Q: What surface of the target does the binder cover?

A: A mostly helical patch on a Microbacteriaceae thioredoxin, where two helices and the adjoining loops present a mix of nonpolar and charged side chains.

Q: Here is the target: MEKTDGSGSVALELYSTSFCGACRRTRAVLDRVRQLLPEITVIEHDVAFEPHLAEARGIRSTPTVIVRGAGGAETMRADGVPTIDHVLVAVARAMDAASAGSHGALPASRDQNSGVHRSPR

And here is the starting 65-residue minibinder: MFSREQLRRFIRQMRRDDPGLLEPFLKALGLRNYRPILEAFERATDDETFDRAMDELEREMEARA

Folding the sequences together gives this model.
């Protein structure tokens, strides 16, 4: 679908609930990573407020952290409280992999032949 | 792939705010031998030495294939 505008940045998603000490500790870790890498997007979803989204993402416990590449693809998932090193590594790899995978985005001339293929007549 | 501008900004911020995270970040880039790069950034005291460390980092990123 052409409507995905997620090509701008890697996303770090937290699935959490209220009154959750592990979620509080995880939020602190993600805040630290966001301070270090301000170009990423950090999104928190409360699973009680967004149960259909949590179900669609297969969230089975909280906290759950998902790293999503700039194209929208999930590249890492952690159940429980991750270390800052694990989150930083996953985000850095997603940012690097998105650029490596964009090797096919460089040949913008791939679509130049589609307009000429129509025969006269 | 990280642009040079992105890497420069990230590394400057880590060195200022939390230098202990520089090592995990360099490891995340998949460098086979990140320690010379880490040491180069730790010793960098001006823009010239910092840019030399950046050049070495980029060369190592290209070599990791």
């Amino acid at each position: 679908m052409e409507k995905t505008d997620g090509s701008g940045s890697v996303a770090l998603e937290l699935y959490s609930t209220s009154f959750c000490g592990a979620c509080r500790r995880t939020r602190a870790v993600l805040d630290r990573v966001r301070q270090l890498l301000p170009e990423i997007t950090v999104i928190e979803h409360d699973v009680a407020f967004e149960p259909h989204l949590a179900e669609a993402r297969g969230i089975r416990s909280t906290p759950t952290v998902i790293v999503r590449g700039a194209g929208g693809a999930e590249t890492m998932r952690a159940d429980g409280v991750p270390t800052i090193d694990h989150v930083l590594v996953a985000v850095a790899r997603a940012m690097d992999a998105a650029s490596a995978g964009s090797h096919g985005a460089l040949p913008a001339s791939r679509d130049q032949n589609s307009g000429v293929h129509r025969s006269p007549r | 792939m990280f642009s040079r501008e992105q890497l420069r900004r990230f590394i400057r911020q880590m060195r200022r705010d939390d230098p202990g995270l520089l090592e995990p970040f360099l490891k995340a880039l998949g460098l086979r031998n990140y320690r010379p790069i880490l040491e180069a950034f730790e010793r960098a005291t001006d823009d010239e030495t910092f840019d030399r460390a950046m050049d070495e980092l980029e060369r190592e990123m290209e070599a990791r294939a």

How are its mutants judged?

A: Each is compared with the baseline, the best design so far. All structures and changes in binding are computed, not measured at the bench. The starting design has no reliable placement on the target.

Q: Would Q13D/L21M/P24N make the binder better?

A: Probably not; it looks worse. These mutations add an acid to binder helix 1 and alter two residues of helix 2. Neither version docks convincingly, so contacts cannot explain the drop. The start remains the baseline.

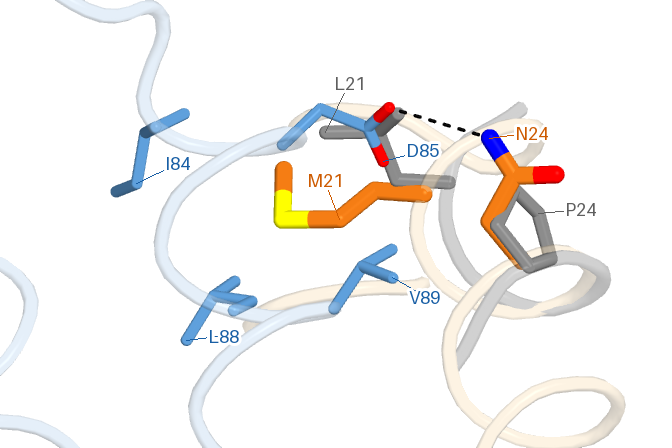
L21M and P24N near target Ile84, Asp85, Leu88 and Val89, with the old binder overlaid on the new pose, old side chains gray, new ones orange and target residues blue. Dashes in these pictures mark polar contacts in a single prediction; the discussion ignores those that don't recur across predictions.

Q: Any binding benefit from Q13R/D17E/A28G?

A: Yes, a predicted benefit, and this becomes the baseline. The binder now has a defined position: its Arg13 lies against target Leu36 and Pro38, and its Glu17 against Leu36. On helix 2, Gly28 grazes target Val89, Ala92 and Arg93. Longer side chains may supply reach while glycine makes room, but their contributions cannot be separated.

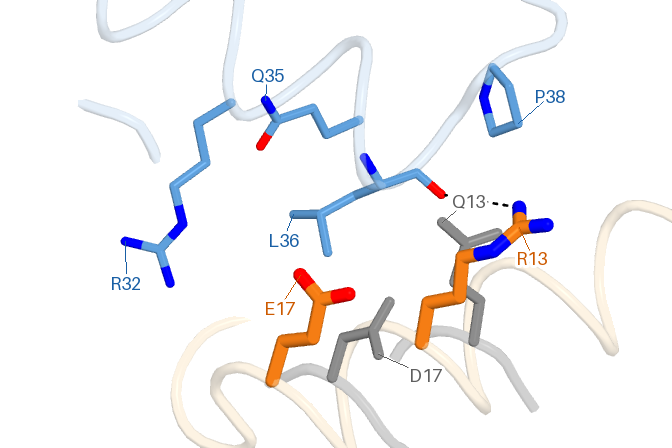
Q13R and D17E beside target Arg32, Gln35, Leu36 and Pro38.

Q: Is L7I/R9V/P24N likely to be harmful to binding?

A: Yes, likely very harmful. In the baseline, binder Leu7 brushes target Met95, Arg9 forms a salt bridge with target Glu39, and Pro24 rests on target Asp85. The mutant has no dependable placement, perhaps through losing the charge, the rigid ring or both.

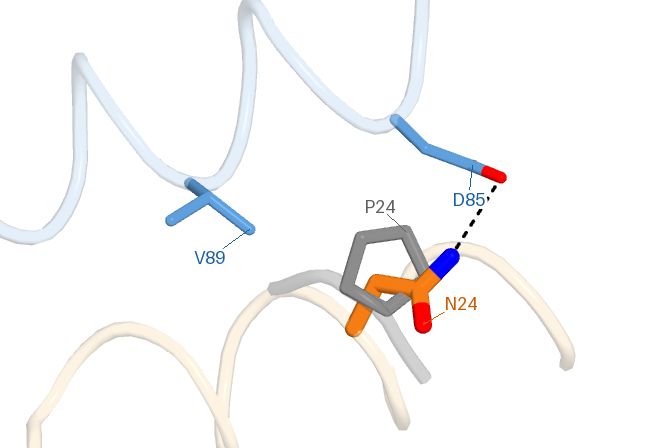
P24N beside target Asp85 and Val89.

Q: Does F2M strengthen the binder's hold?

A: No, predicted binding stays roughly where it was. Phe2, in the binder's opening loop, contacts target Val10 and Met95. Methionine keeps only Met95, which suggests either nonpolar side chain serves here. The baseline retains Phe2.

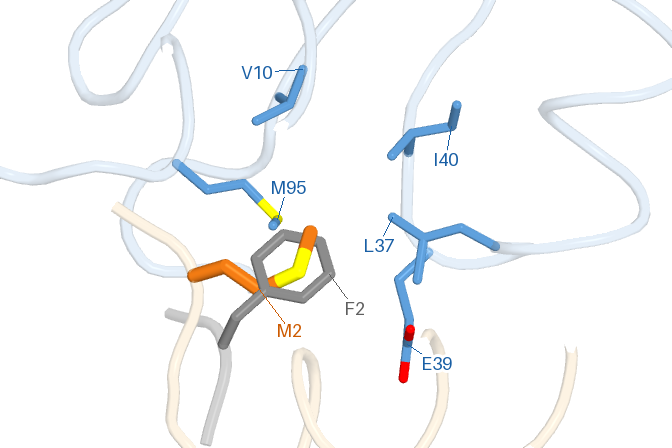
F2M with target Val10, Leu37, Glu39, Ile40 and Met95.

Q: Would F10N make the binder better?

A: Probably, yes, by a large margin. On helix 1, Phe10 lies against target Leu37, Glu39 and Met95. Asparagine keeps Leu37 and hydrogen-bonds to Glu39. Binder Met14 and Phe25 now reach Leu37 too, and binder Gly28 makes a backbone-to-backbone hydrogen bond with target Arg93. The smaller, polar residue may let the binder settle closer, although some contacts go, including its Arg9 salt bridge. F10N is carried forward.

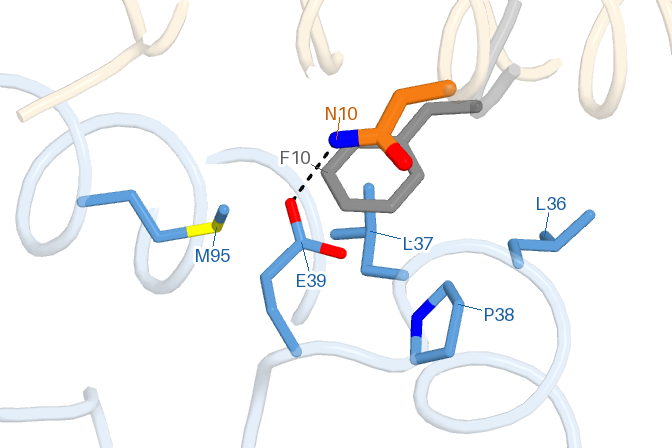
F10N among target Leu36, Leu37, Pro38, Glu39 and Met95.

Q: Any benefit from F2N/R9Y/R64H?

A: None; it's a predicted liability. Binder Tyr9 gains contact with target Pro38, but Asn2 gives up phenylalanine's contacts with target Met95, Asp96 and Ser99. On helix 4, His64 loses arginine's salt bridge to target Asp96. Either loss could be responsible.

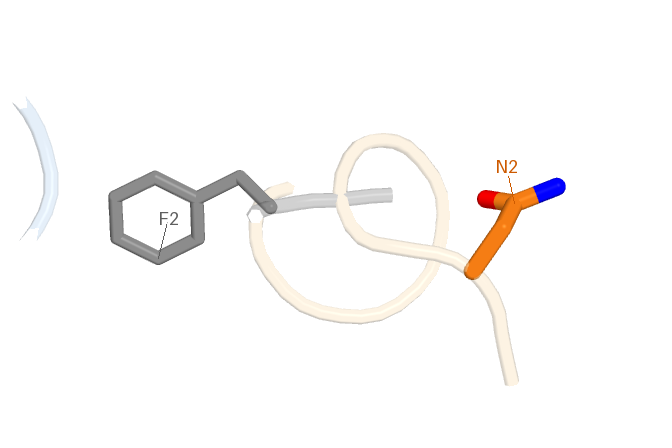
F2N, with the old binder overlaid on the new pose and no target residue near enough to draw.

Q: Is K27R likely to harm binding?

A: No, likely neutral. Lys27 on binder helix 2 only skims target Val89, and arginine finds no lasting partner, as might be expected of a conservative swap at the rim. Lys27 stays.

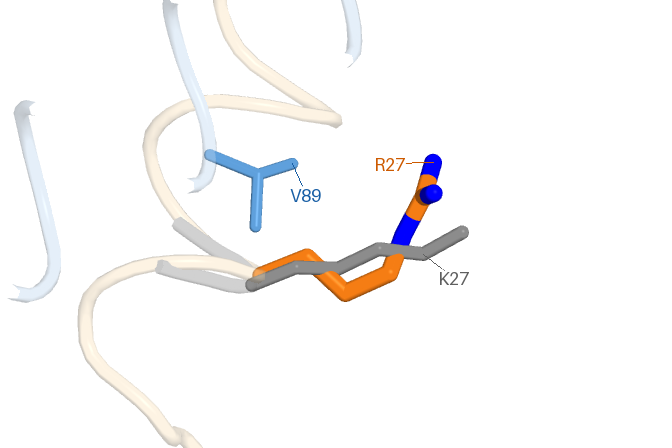
K27R beside target Val89.

Q: Does P24V tighten the binder's grip?

A: No, modelled binding gets weaker. Valine still meets target Asp85 and Leu88, but binder Met14 shifts from target Leu37 to Leu36, and binder Gly28 loses its hydrogen bond with target Arg93. Proline's constrained backbone may help position helix 2.

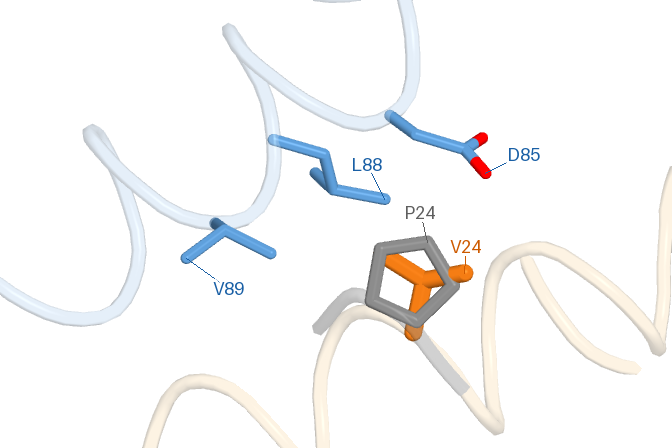
P24V with target Asp85, Leu88 and Val89.

Q: Would L21A improve the binder?

A: Probably, yes. Leu21 on helix 2 presses against target Ile84 and Leu88, whereas alanine just brushes target Leu36 and Leu88. Meanwhile, binder Asp18 gains contact with Leu36. Less bulk may let the neighboring loop approach the target. L21A joins the baseline.

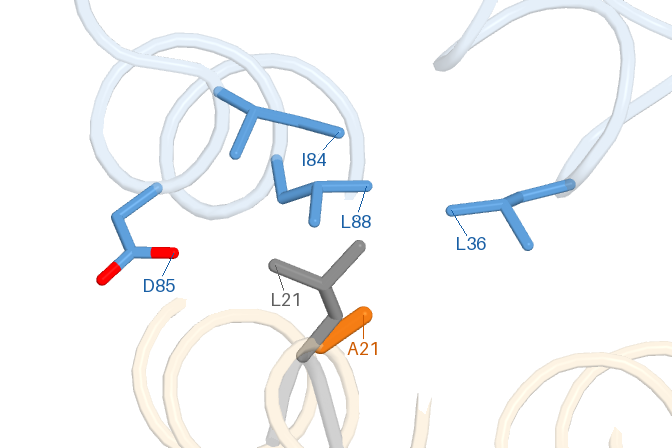
L21A among target Leu36, Ile84, Asp85 and Leu88.

Q: Any binding benefit from M1Y/F2K/P24F?

A: None; binding is expected to suffer. Binder Tyr1 gains a backbone hydrogen bond with target Met95, and Phe24 keeps proline's partners. Binder Lys2, however, trades packing against target Met95 and Asp96 for a hydrogen bond to target Gly8's backbone. The new bonds may not repay the loss of that packing or of the proline.

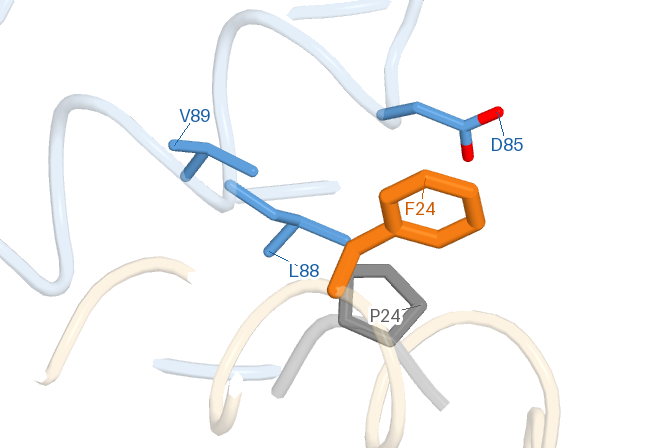
P24F beside target Asp85, Leu88 and Val89.

Q: Is L29A likely to be harmful?

A: Yes, likely severely so. Leu29 on binder helix 2 makes only glancing contact with target Ala92 and Asp96, yet with alanine no credible docking emerges. Such light contacts hardly explain that; leucine may also support the binder's own fold.

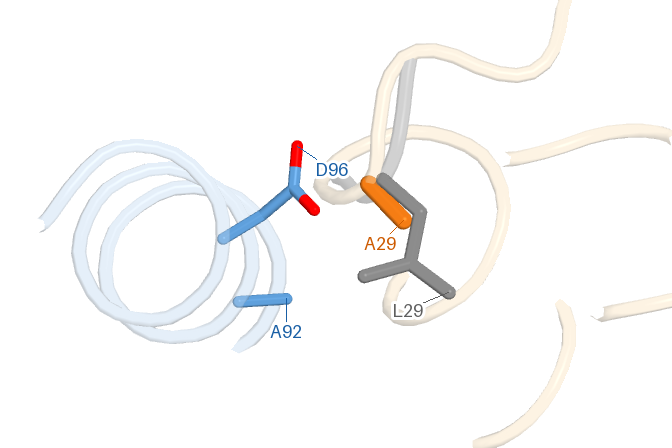
L29A overlaid on the earlier pose, by target Ala92 and Asp96.

Q: Does F2M/T45P strengthen the binder's hold?

A: Yes, it strengthens predicted binding, and both mutations are kept. Binder Met2 retains target Met95, lets go of Asp96 and, along with binder Met1, gains backbone hydrogen bonding to target Ser99. Position 45 makes no steady target contact before or after, though proline may stiffen its loop. F2M alone looks neutral on an earlier baseline, so neither mutation can take sole credit.

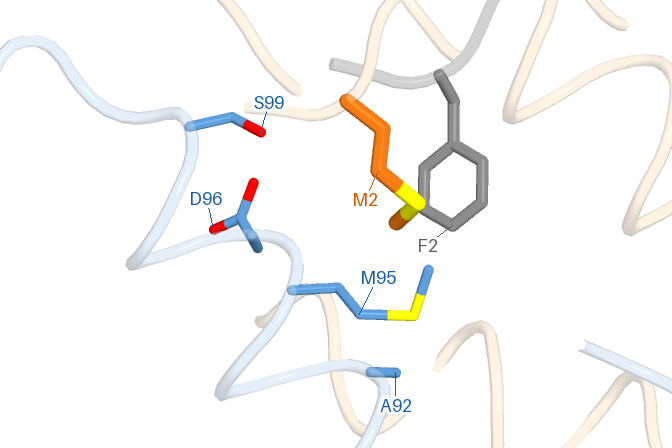
F2M with target Ala92, Met95, Asp96 and Ser99.

Q: Would P24N alone make the binder better?

A: Probably not; it looks far worse. Asparagine hydrogen-bonds to target Asp85 and touches Val89, but leaves Leu88. Binder Met1 and Met2 also lose their bonds to target Ser99, suggesting that replacing proline disturbs the fit well beyond this position.

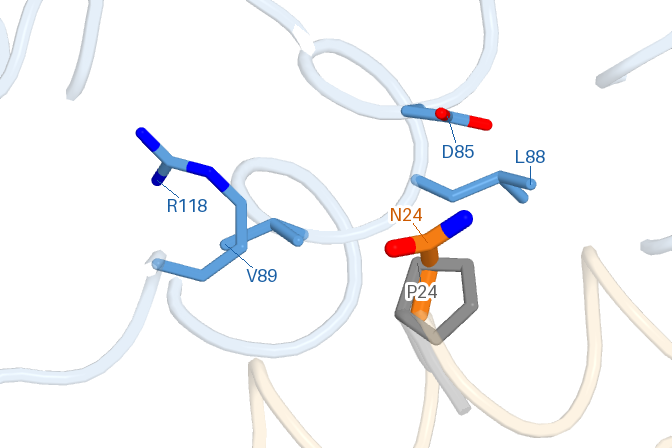
P24N near target Asp85, Leu88, Val89 and Arg118, with the old binder overlaid on the new pose.

Q: Any benefit from G28I?

A: None; it's a major predicted liability. Binder Gly28 sits close enough to bond with the backbone of target Arg93, while the mutant cannot be placed reliably. A branched side chain probably has no room where the helices meet.

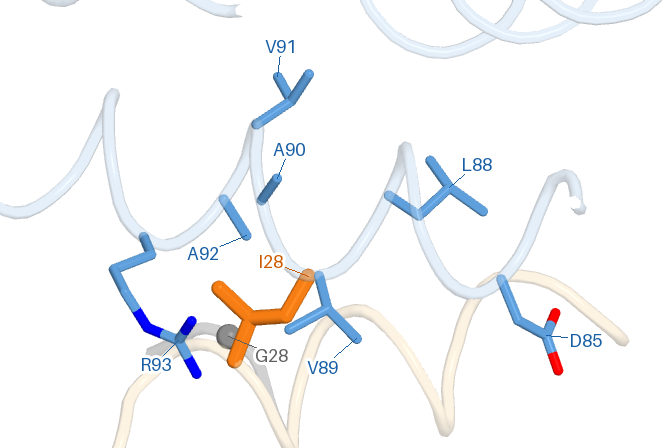
G28I overlaid on the earlier pose, near target Val89, Ala92 and Arg93.

Q: Is P24R likely to hurt binding?

A: Yes, likely a great deal. Arginine keeps contact with target Asp85 and Leu88 and even adds a salt bridge to Asp85, but the binder's hydrogen bonds to target Ser99 disappear. Complementary charge apparently cannot substitute for proline's shape.

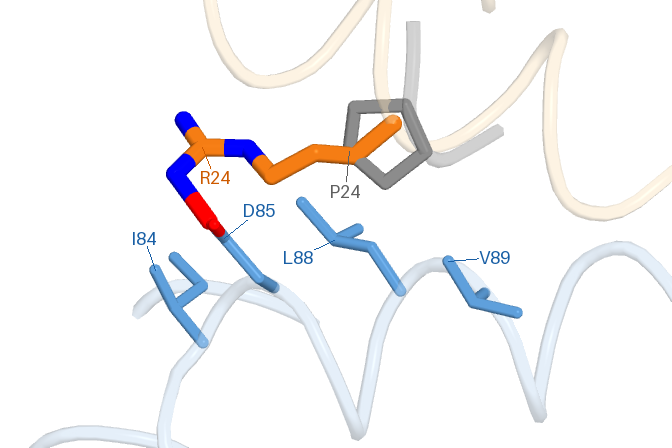
P24R with target Ile84, Asp85, Leu88 and Val89.

Q: Does M2P/F25M/L29R strengthen binding?

A: No, computed binding gets much weaker, and the binder's position becomes uncertain. Pro2 lacks a backbone hydrogen to donate near target Ser99, Met25 replaces the ring lying on target Leu37 and Ala92, and Arg29 puts charge where leucine meets target Ala92 and Asp96. Any of these could contribute.

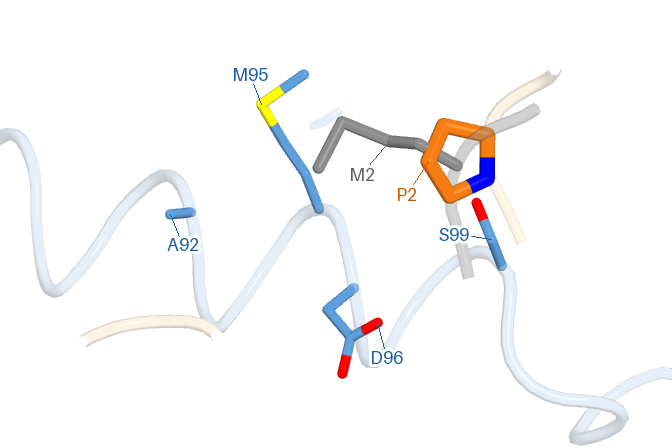
M2P overlaid on the earlier pose, by target Ala92, Met95, Asp96 and Ser99.

Q: Would A21V/P24I make a better binder?

A: Probably not; it looks much worse. Binder Val21 sits more fully against target Leu36 and Leu88, and Ile24 keeps target Asp85 and Leu88, yet the bonds to target Ser99 are lost. Added bulk or the missing proline may shift the binder.

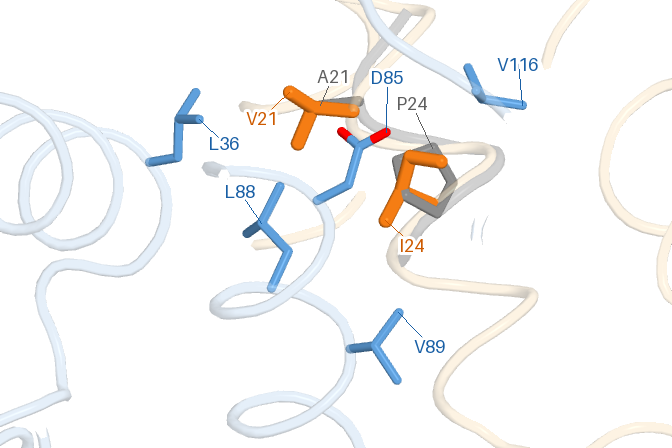
A21V and P24I near target Leu36, Asp85, Leu88 and Val89, with the old binder overlaid on the new pose.

Q: Any binding benefit from R13T/F25Q/K27R?

A: None; the predicted cost is large, and no clear binding mode remains. In the baseline, binder Arg13 lies along target Leu36 and Pro38 and bonds to Leu36's backbone, while binder Phe25 covers target Leu37 and Ala92. Since K27R alone looks neutral earlier, the short threonine and polar glutamine are the likelier causes.

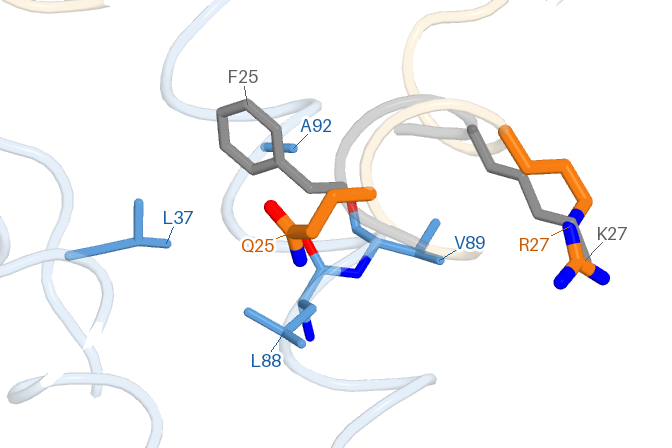
F25Q and K27R overlaid on the earlier pose, by target Leu37, Leu88, Val89 and Ala92.

Q: Is M2K likely to be harmful?

A: Yes, likely harmful. Lysine keeps neither methionine's contact with target Met95 nor its backbone bond to target Ser99. Its charged tip probably prefers water to the nonpolar Met95.

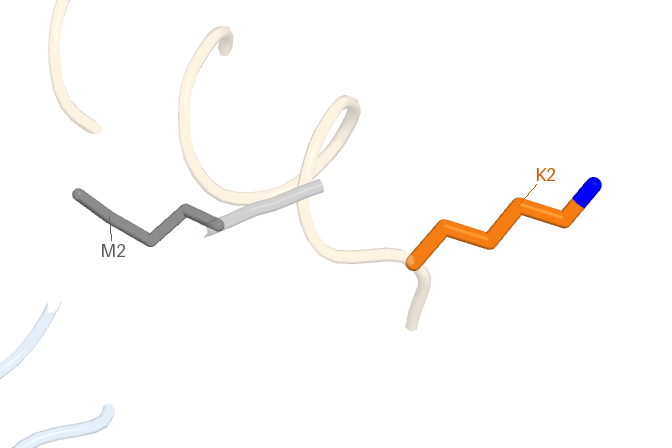
M2K, with the old binder overlaid on the new pose and no target residue near enough to draw.

Q: Which design comes out best?

A: The one carrying F2M/F10N/Q13R/D17E/L21A/A28G/T45P. It has a confidently modelled interface and is predicted to bind far better than the start.

Its sequence is: MMSREQLRRNIRRMRREDPGALEPFLKGLGLRNYRPILEAFERAPDDETFDRAMDELEREMEARA

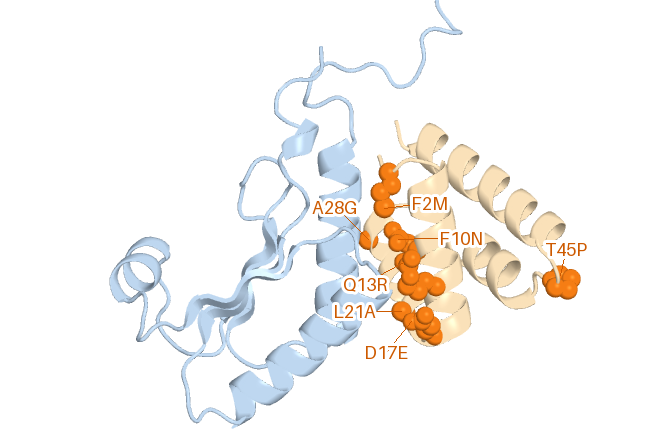
The final complex, with the target pale blue, the binder pale orange and side chains that differ from the start as orange spheres.

Q: What does this target want from a binder?

A: Along target Leu36 to Glu39, the predictions favor a compact hydrogen-bonding residue at binder position 10, with asparagine far ahead of phenylalanine. Binder Arg13, Met14 and Asp18 cover more of that stretch, though their individual worth is untested.

Against the target helix bearing Leu88 and Ala92, they favor a binder with small Ala21, rigid Pro24, Gly28 for close backbone approach, and bulky nonpolar Leu29. Aromatic Phe25 spans target Leu37 and Ala92, but is only ever replaced alongside other residues. At the binder's ends, they favor a nonpolar residue 2 against target Met95, backbone bonds to target Ser99, and possibly Arg64 paired with target Asp96.

They argue against lysine at binder position 2, bulk at 28, trimming Leu29 and replacing Pro24. Every mutant lacking that proline looks worse, even those that gain a hydrogen bond or salt bridge, so a new contact must be weighed against what it disturbs elsewhere.